# Minibinder replacements against a bacterial CBS domain-containing protein

Target, a bacterial CBS domain-containing protein: MAHTARILACDVIAVPPTDSVLAACRLMRDKRVGCVLVTEGGRIVGVFTERDLLTRVVPSELPPADTPVSAVMSKEVQSVGADEPVERVFELLSARRFRHVPIVEGGRPIGMVSLSDFAGILREVFAEEAYLRYFVDYCEARPQSR

Starting binder: MNWKYLFKEVFNALKGKKSISAEEVKKLFIEKLRKKVEKQGAKDFEDALYAALEVFAEFYKKANQ

Predicted structure:
Amino acid sequence: MAHTARILACDVIAVPPTDSVLAACRLMRDKRVGCVLVTEGGRIVGVFTERDLLTRVVPSELPPADTPVSAVMSKEVQSVGADEPVERVFELLSARRFRHVPIVEGGRPIGMVSLSDFAGILREVFAEEAYLRYFVDYCEARPQSR
Amino acid sequence: MNWKYLFKEVFNALKGKKSISAEEVKKLFIEKLRKKVEKQGAKDFEDALYAALEVFAEFYKKANQ
């Protein structure tokens, strides 16, 4: 029953580094995600998150329509190879408290794993358990990214 | 493939290994989560969510033993 990280890979949601912050935010809204990958030549060059918007764009009064994501994105991105043990994903999410982990193959993203997706499955699986339902609903109501 | 599939696989494996119901696997998960949240001194529900992932990782490991 051992699995590799590939089993958790979902759709890649990405923008080029030259896309504006406004375009990235609209994509995040439309896809209902807290971050997007920034890719160039099919490779990850960064991640732009809700936190980057709140901490780098808004306080610096950067115009979202005229600010490329590359100017404000997080360049340190930790990923897991698609053929690595799935436990590596658990480690990055829990021990490092990341909210998103890109899954890569040959240096290219083939998917992304998110903590919010995990929280959604907890709610689905434990719908009748009042204790877990309560705090999962609380966690999903909070802004998310990283 | 996604979290839903992995969750079901892990829970089904533990149900078989322990000869218990699906509801009892769920109760074991909740019990371990409650203890971990208490032990770690979770300050908010995000802390509890990461604790839940740690419990799931333990269940995954047991499912593979």

Every structure and effect reported here came from computational prediction, not measurement.

## Candidate 1

Carrying W3L, I30W, E46Y and Y60W, the binder was predicted to be far weaker than the starting baseline. The smaller Leu3 lost tryptophan's contacts with target Leu93, Val113 and Phe118 and its hydrogen bond to the Ser114 backbone. Binder Tyr46 gave up the salt bridge to target Arg99, and Trp60 hydrogen-bonded to target Glu87 instead of the His3 backbone. Any of these losses could have contributed.

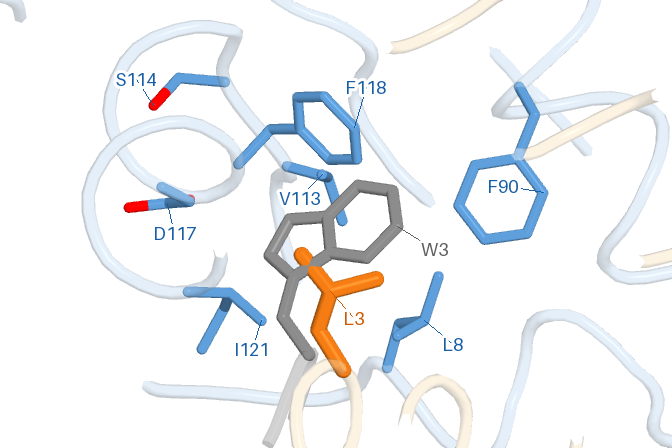
W3L beside target Leu8, Phe90 and Phe118, with the old side chain gray, the new one orange and target residues blue. Throughout, dashed lines are the polar contacts of just the one model drawn; some don't hold up in repeat predictions, and the text doesn't count them.

## Candidate 2

Applied to the baseline, Y5F and V10A were computed to be roughly binding-neutral. Binder Phe5 still lay against target Ile7 and added His3, while position 10 only grazed target Met1, as before. The tyrosine hydroxyl seemed dispensable, but neither replacement was kept.

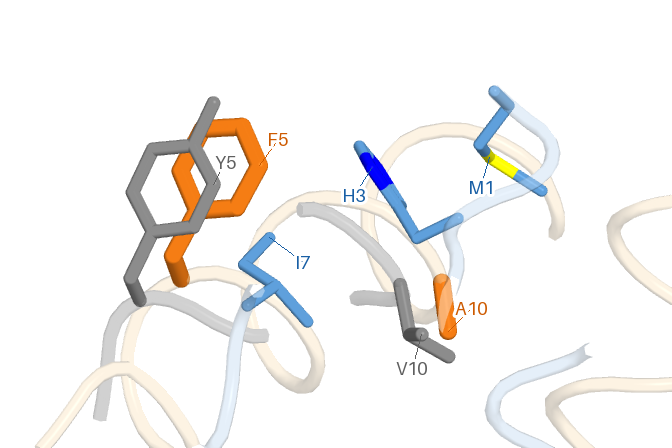
Y5F and V10A with target Met1, His3 and Ile7.

## Candidate 3

In this binder, F45P and N64S boosted predicted binding, and both entered the baseline. Binder Pro45 lost phenylalanine's contact with target Phe135. Ser64 touched target Met1 and hydrogen-bonded to its backbone, whereas asparagine had bonded to that of Ala2. Binder Val10 also settled against Met1. Proline may have suited the start of the third helix, or the target's N-terminus may have been better held; the effects were not separated.

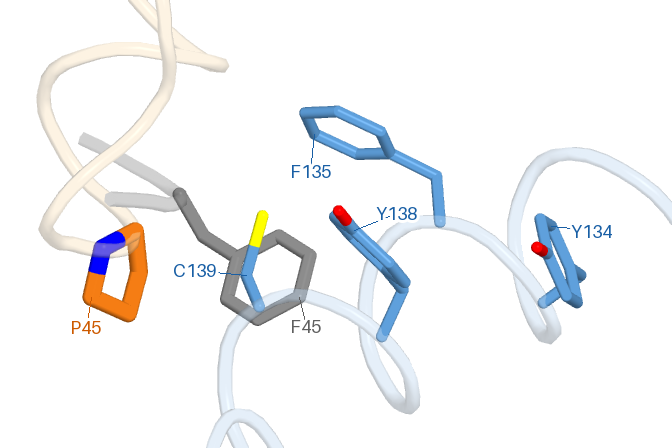
F45P with target Tyr134, Phe135, Tyr138 and Cys139.

## Candidate 4

The predicted binding verdict on V10Y and A42T was a sharp worsening, and both were dropped. Binder Tyr10 lost valine's contact with target Met1, as did the unchanged Tyr60, while loop position 42 stayed off the interface. The bulky ring may have fitted poorly near the target's N-terminus.

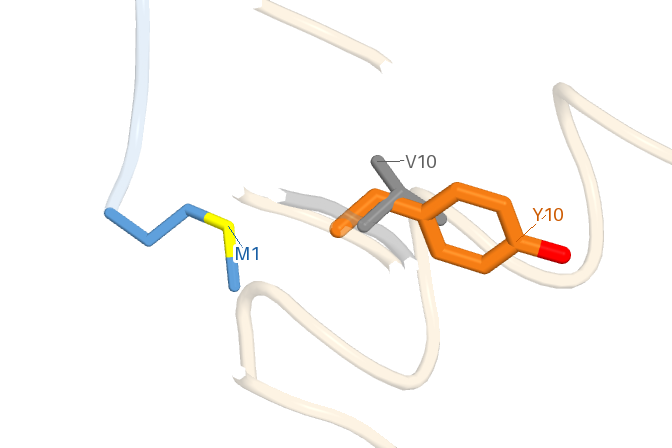
V10Y with target Met1.

## Candidate 5

The F7R, E46D, L49F and E54R form was predicted to grip the target far less tightly than the baseline. It could not be placed reliably, leaving its new contacts unknown. Binder Phe7 had rested among target Phe118, Ile121, Leu122 and Val125, a hydrophobic patch probably ill-suited to charged arginine, though the other replacements may have mattered too.

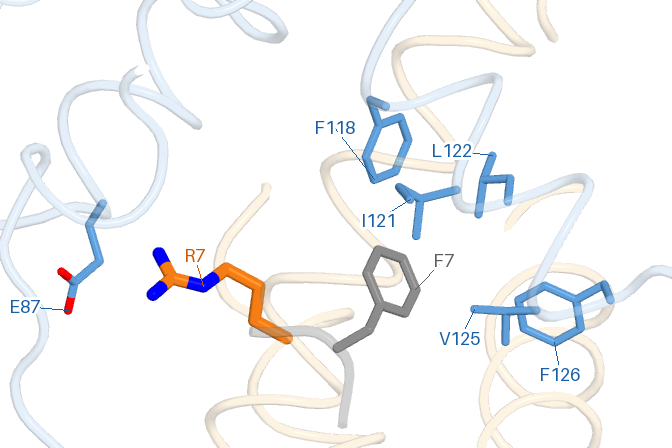
F7R, overlaid on the earlier design's pose, with target Phe118, Ile121, Leu122 and Val125.

## Candidate 6

Carrying K26L, R34W, E46V and Y60L, the binder was expected to be much weaker than the baseline. Binder Leu26 and Leu60 lost hydrogen bonds to the target backbone at Val125 and His3, respectively, and Val46 lost the salt bridge to target Arg99. Binder Trp34 moved from target Tyr131 to Phe135, Tyr138, Cys139 and Arg142, but this broader packing apparently could not make up for the polar contacts.

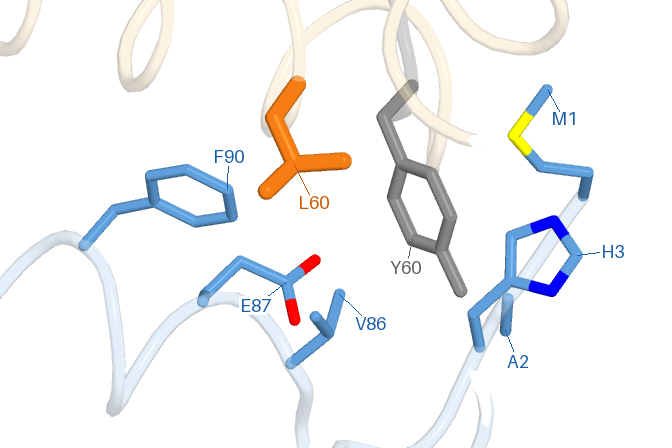
Y60L with target His3, Val86, Glu87 and Phe90.

## Candidate 7

Applied to the baseline, E9Q, K26R, L49A and E54D strongly disfavored modelled binding. No trustworthy arrangement of the complex emerged, so new contacts offered no explanation. Binder Leu49 had covered target Leu115, Phe118 and Ala119, while Glu9 and Lys26 had supplied hydrogen bonds; any of these might have been disturbed.

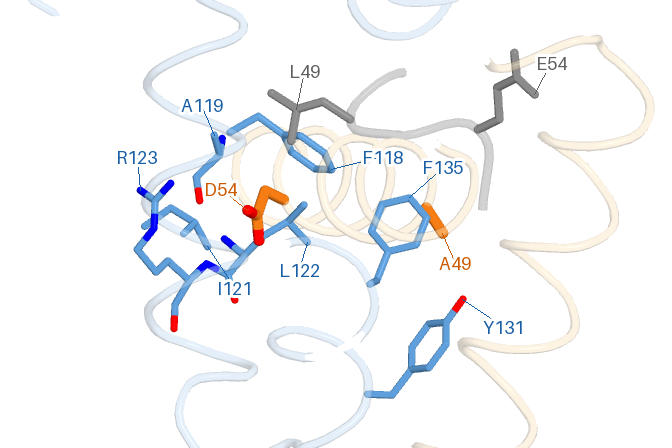
E54D and L49A, overlaid on the earlier design's pose, with target Phe118, Ala119 and Leu122.

## Candidate 8

In this binder, F7M and Y50H reduced predicted binding and were set aside. Binder Met7 no longer reached target Leu122. His50 exchanged tyrosine's hydrogen bonds to the target backbone at Arg97 and Phe98 for bonding at Leu93, and binder Asp47 switched its salt bridge from target Arg97 to Arg96. Either this rearrangement or the missing ring at position 7 could have been responsible.

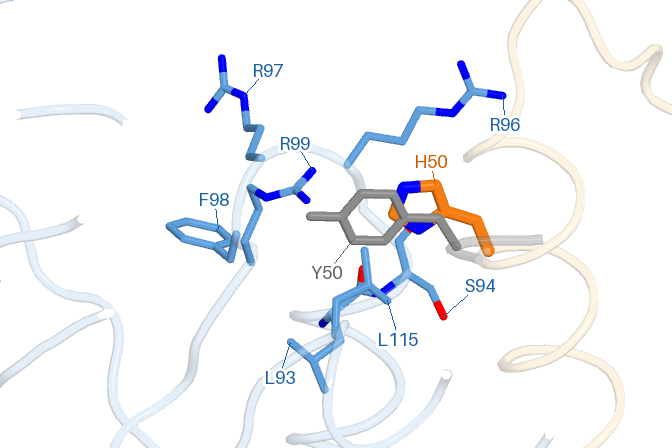
Y50H with target Leu93, Arg96, Arg97 and Phe98.

## Candidate 9

With N2S and L49Q, the computed binding verdict was about steady, and the baseline stood. Binder Ser2 lost asparagine's hydrogen bonds to the target backbone at Ile7 and Ala9. Gln49 kept target Leu115 and Ala119 but released Phe118. Glutamine's methylene groups may have stood in for part of the leucine.

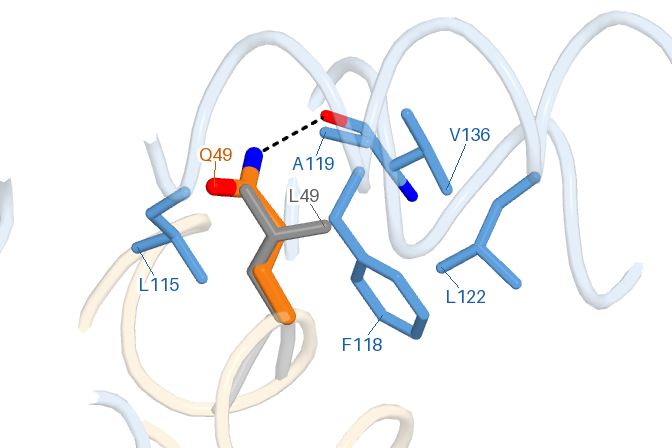
L49Q with target Leu115, Phe118 and Ala119.

## Candidate 10

The K26P, F29A, A42I and F56W form was modelled as gripping far less tightly than the baseline. Binder Pro26 lost the hydrogen bond to the target's Val125 backbone, and Ala29 lost target Leu122 and merely brushed Phe126. Trp56 kept the same partners, and Ile42 made no lasting contact. Stripping the second helix of packing, and perhaps straining it with proline, was a plausible cause.

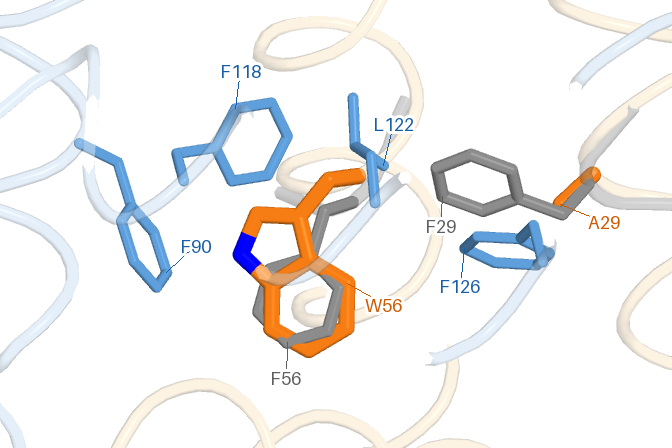
F56W and F29A with target Phe90, Phe118, Leu122 and Phe126.

## Candidate 11

Carrying A52V and E54H, the binder was predicted to be far weaker than the baseline. Binder Val52 reached target Leu122 as well as Phe118, but the binder shifted and its Leu6 left target Phe90. Position 54 remained peripheral. The branched valine may have crowded a space sized for alanine.

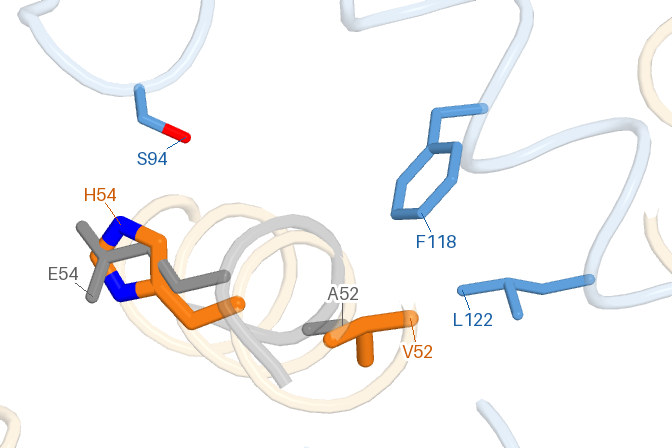
A52V and E54H with target Ser94, Phe118 and Leu122.

## Candidate 12

Applied to the baseline, A13R, K27R, Y50H and L53V favored predicted binding, and all were carried forward. The long Arg13 side chain lay against target Met1, which alanine had scarcely reached. Binder Val53 added target Phe90 to its hydrophobic contacts, Phe7 gained target Phe126, and Arg27 stayed clear of the interface. His50 again hydrogen-bonded to the target's Leu93 backbone. Since Y50H had also appeared in candidate 8, the accompanying replacements probably made the difference.

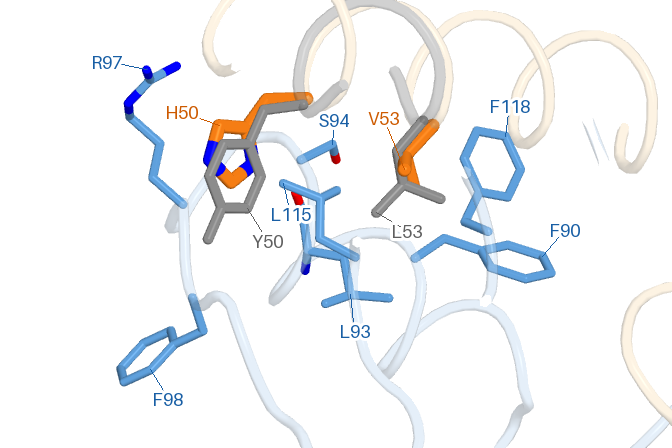
Y50H and L53V with target Phe90, Leu93, Arg97 and Phe118.

## Candidate 13

In this new baseline, F29L, I30K, P45L and S64V greatly reduced computed binding. Binder Leu29 lost target Leu122, and Lys30 kept only target Tyr131, losing Phe126, Glu129 and Leu132. Leu45 traded the target's Tyr134, Phe135 and Tyr138 for Cys139, while Val64 lacked the hydroxyl that had bonded to target Met1. Thinner hydrophobic packing likely contributed.

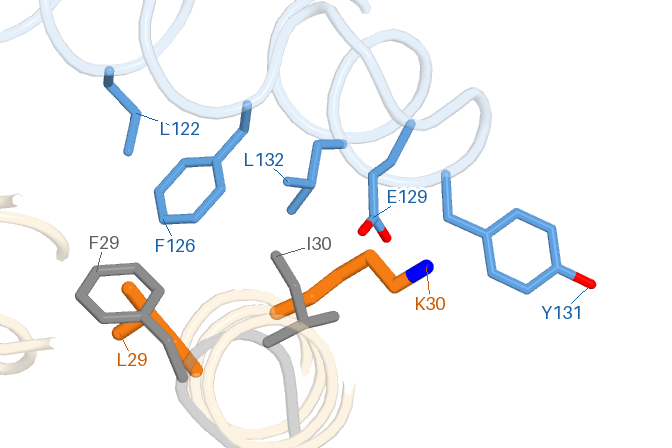
I30K and F29L with target Leu122, Phe126 and Tyr131.

## Candidate 14

For K4T, E9M, I30M and A52D, the predicted binding verdict was much worse than for the baseline. Binder Thr4 lost the salt bridge to target Glu124, Met9 lost the hydrogen bond to target His3, and Met30 retained only target Phe126. Asp52 put a charge against target Phe118 and Leu122, where shedding its water was probably costly.

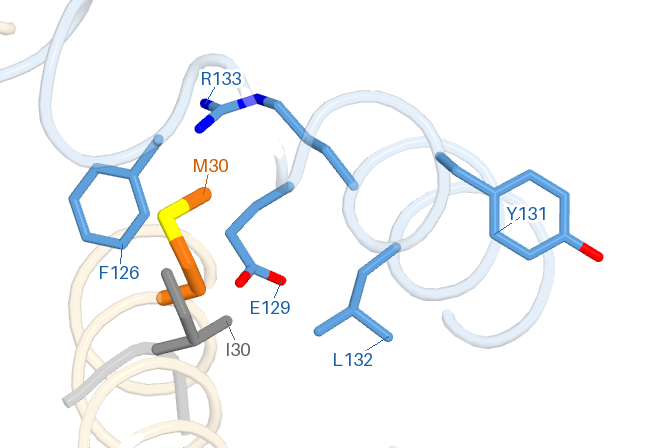
I30M with target Phe126, Glu129, Tyr131 and Leu132.

## Candidate 15

The Y5Q and K15V form was expected to grip about as tightly as the baseline and was not adopted. Binder Gln5 gave up tyrosine's contact with target Ile7, and position 15 had no stable contact before or after. A ring at position 5 therefore seemed unnecessary.

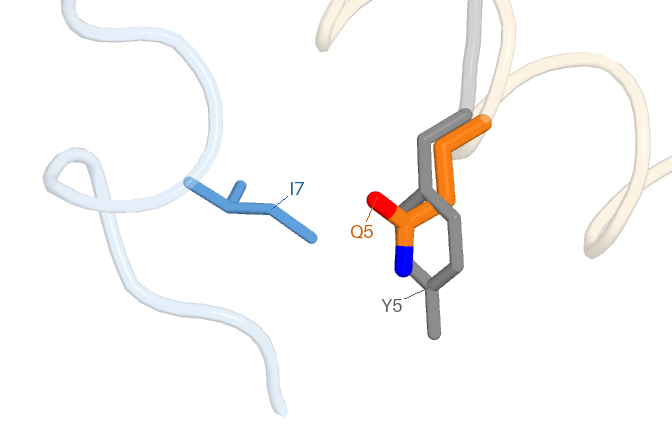
Y5Q with target Ile7.

## Candidate 16

Carrying I30V and A48F, the binder was computed to be much weaker than the baseline. Binder Val30 lost isoleucine's contacts with target Phe126, Glu129, Tyr131 and Leu132. Phe48 extended beyond target Phe135 to Tyr138 and Cys139, and the binder changed position. The larger ring may have pushed it out of place, or the shorter valine may have loosened an anchor.

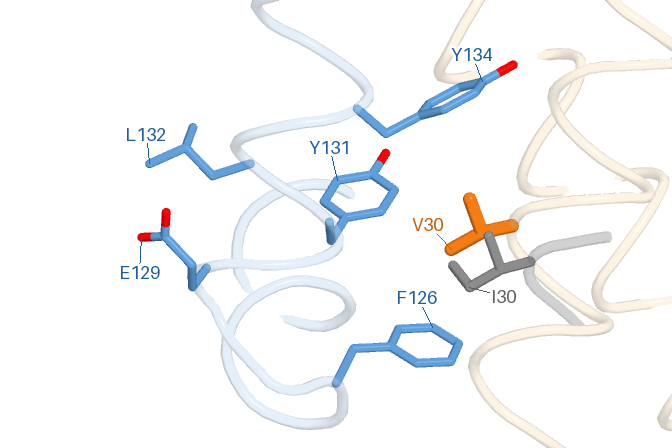
I30V with target Phe126, Tyr131, Leu132 and Tyr134.

## Candidate 17

Applied to the baseline, F7Y and E23D were predicted to be essentially binding-neutral and were not kept. Binder Tyr7 held target Ile121, Val125 and Phe126 but lost Phe118 and Leu122, while position 23 remained out of contact. An aromatic ring over part of this patch appeared sufficient.

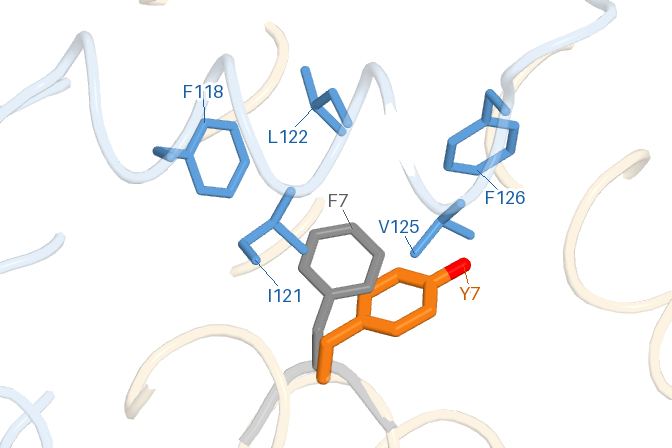
F7Y with target Phe118, Ile121, Leu122, Val125 and Phe126.

## Final design

Candidate 12 was the best overall, carrying A13R, K27R, F45P, Y50H, L53V and N64S. Its interface was modelled with confidence, and it was predicted to bind better than the start.

Final binder: MNWKYLFKEVFNRLKGKKSISAEEVKRLFIEKLRKKVEKQGAKDPEDALHAAVEVFAEFYKKASQ

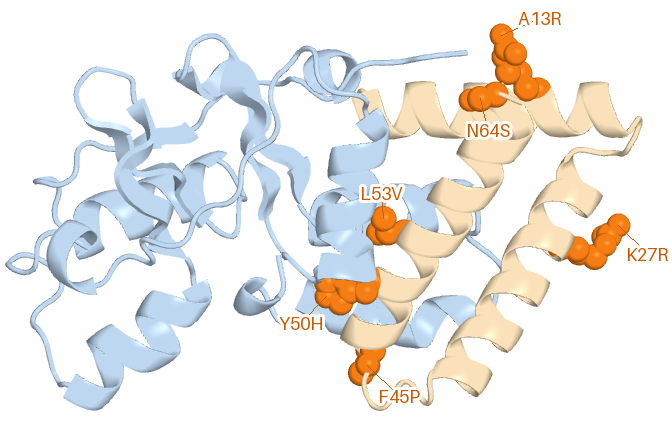
The final complex, with the target pale blue, the binder pale orange and side chains that differ from the start as orange spheres.

## What the predictions favored

The predictions favored a broad hydrophobic face. Binder Trp3, Val53 and Phe56 covered target Phe90 and Phe118, while an aromatic residue at position 7, Phe29 and Ile30 gathered around target Phe126. Every candidate that replaced binder Phe29 or Ile30 fared far worse, although none changed them alone.

Polar contacts bordered this face. Binder Lys4, Glu46 and Asp47 paired with target Glu124, Arg99 and Arg97, respectively, and binder Lys26, His50, Tyr60 and Ser64 hydrogen-bonded to the target backbone. Binder positions 2, 5, 15 and 23 tolerated the replacements tried, and position 49 accepted glutamine.

With the caution that replacements always came in groups, the predictions argued against enlarging binder Ala48 or Ala52, placing charge at positions 7, 30 or 52, and trading the polar contacts of Glu46 and Tyr60 for more hydrophobic surface.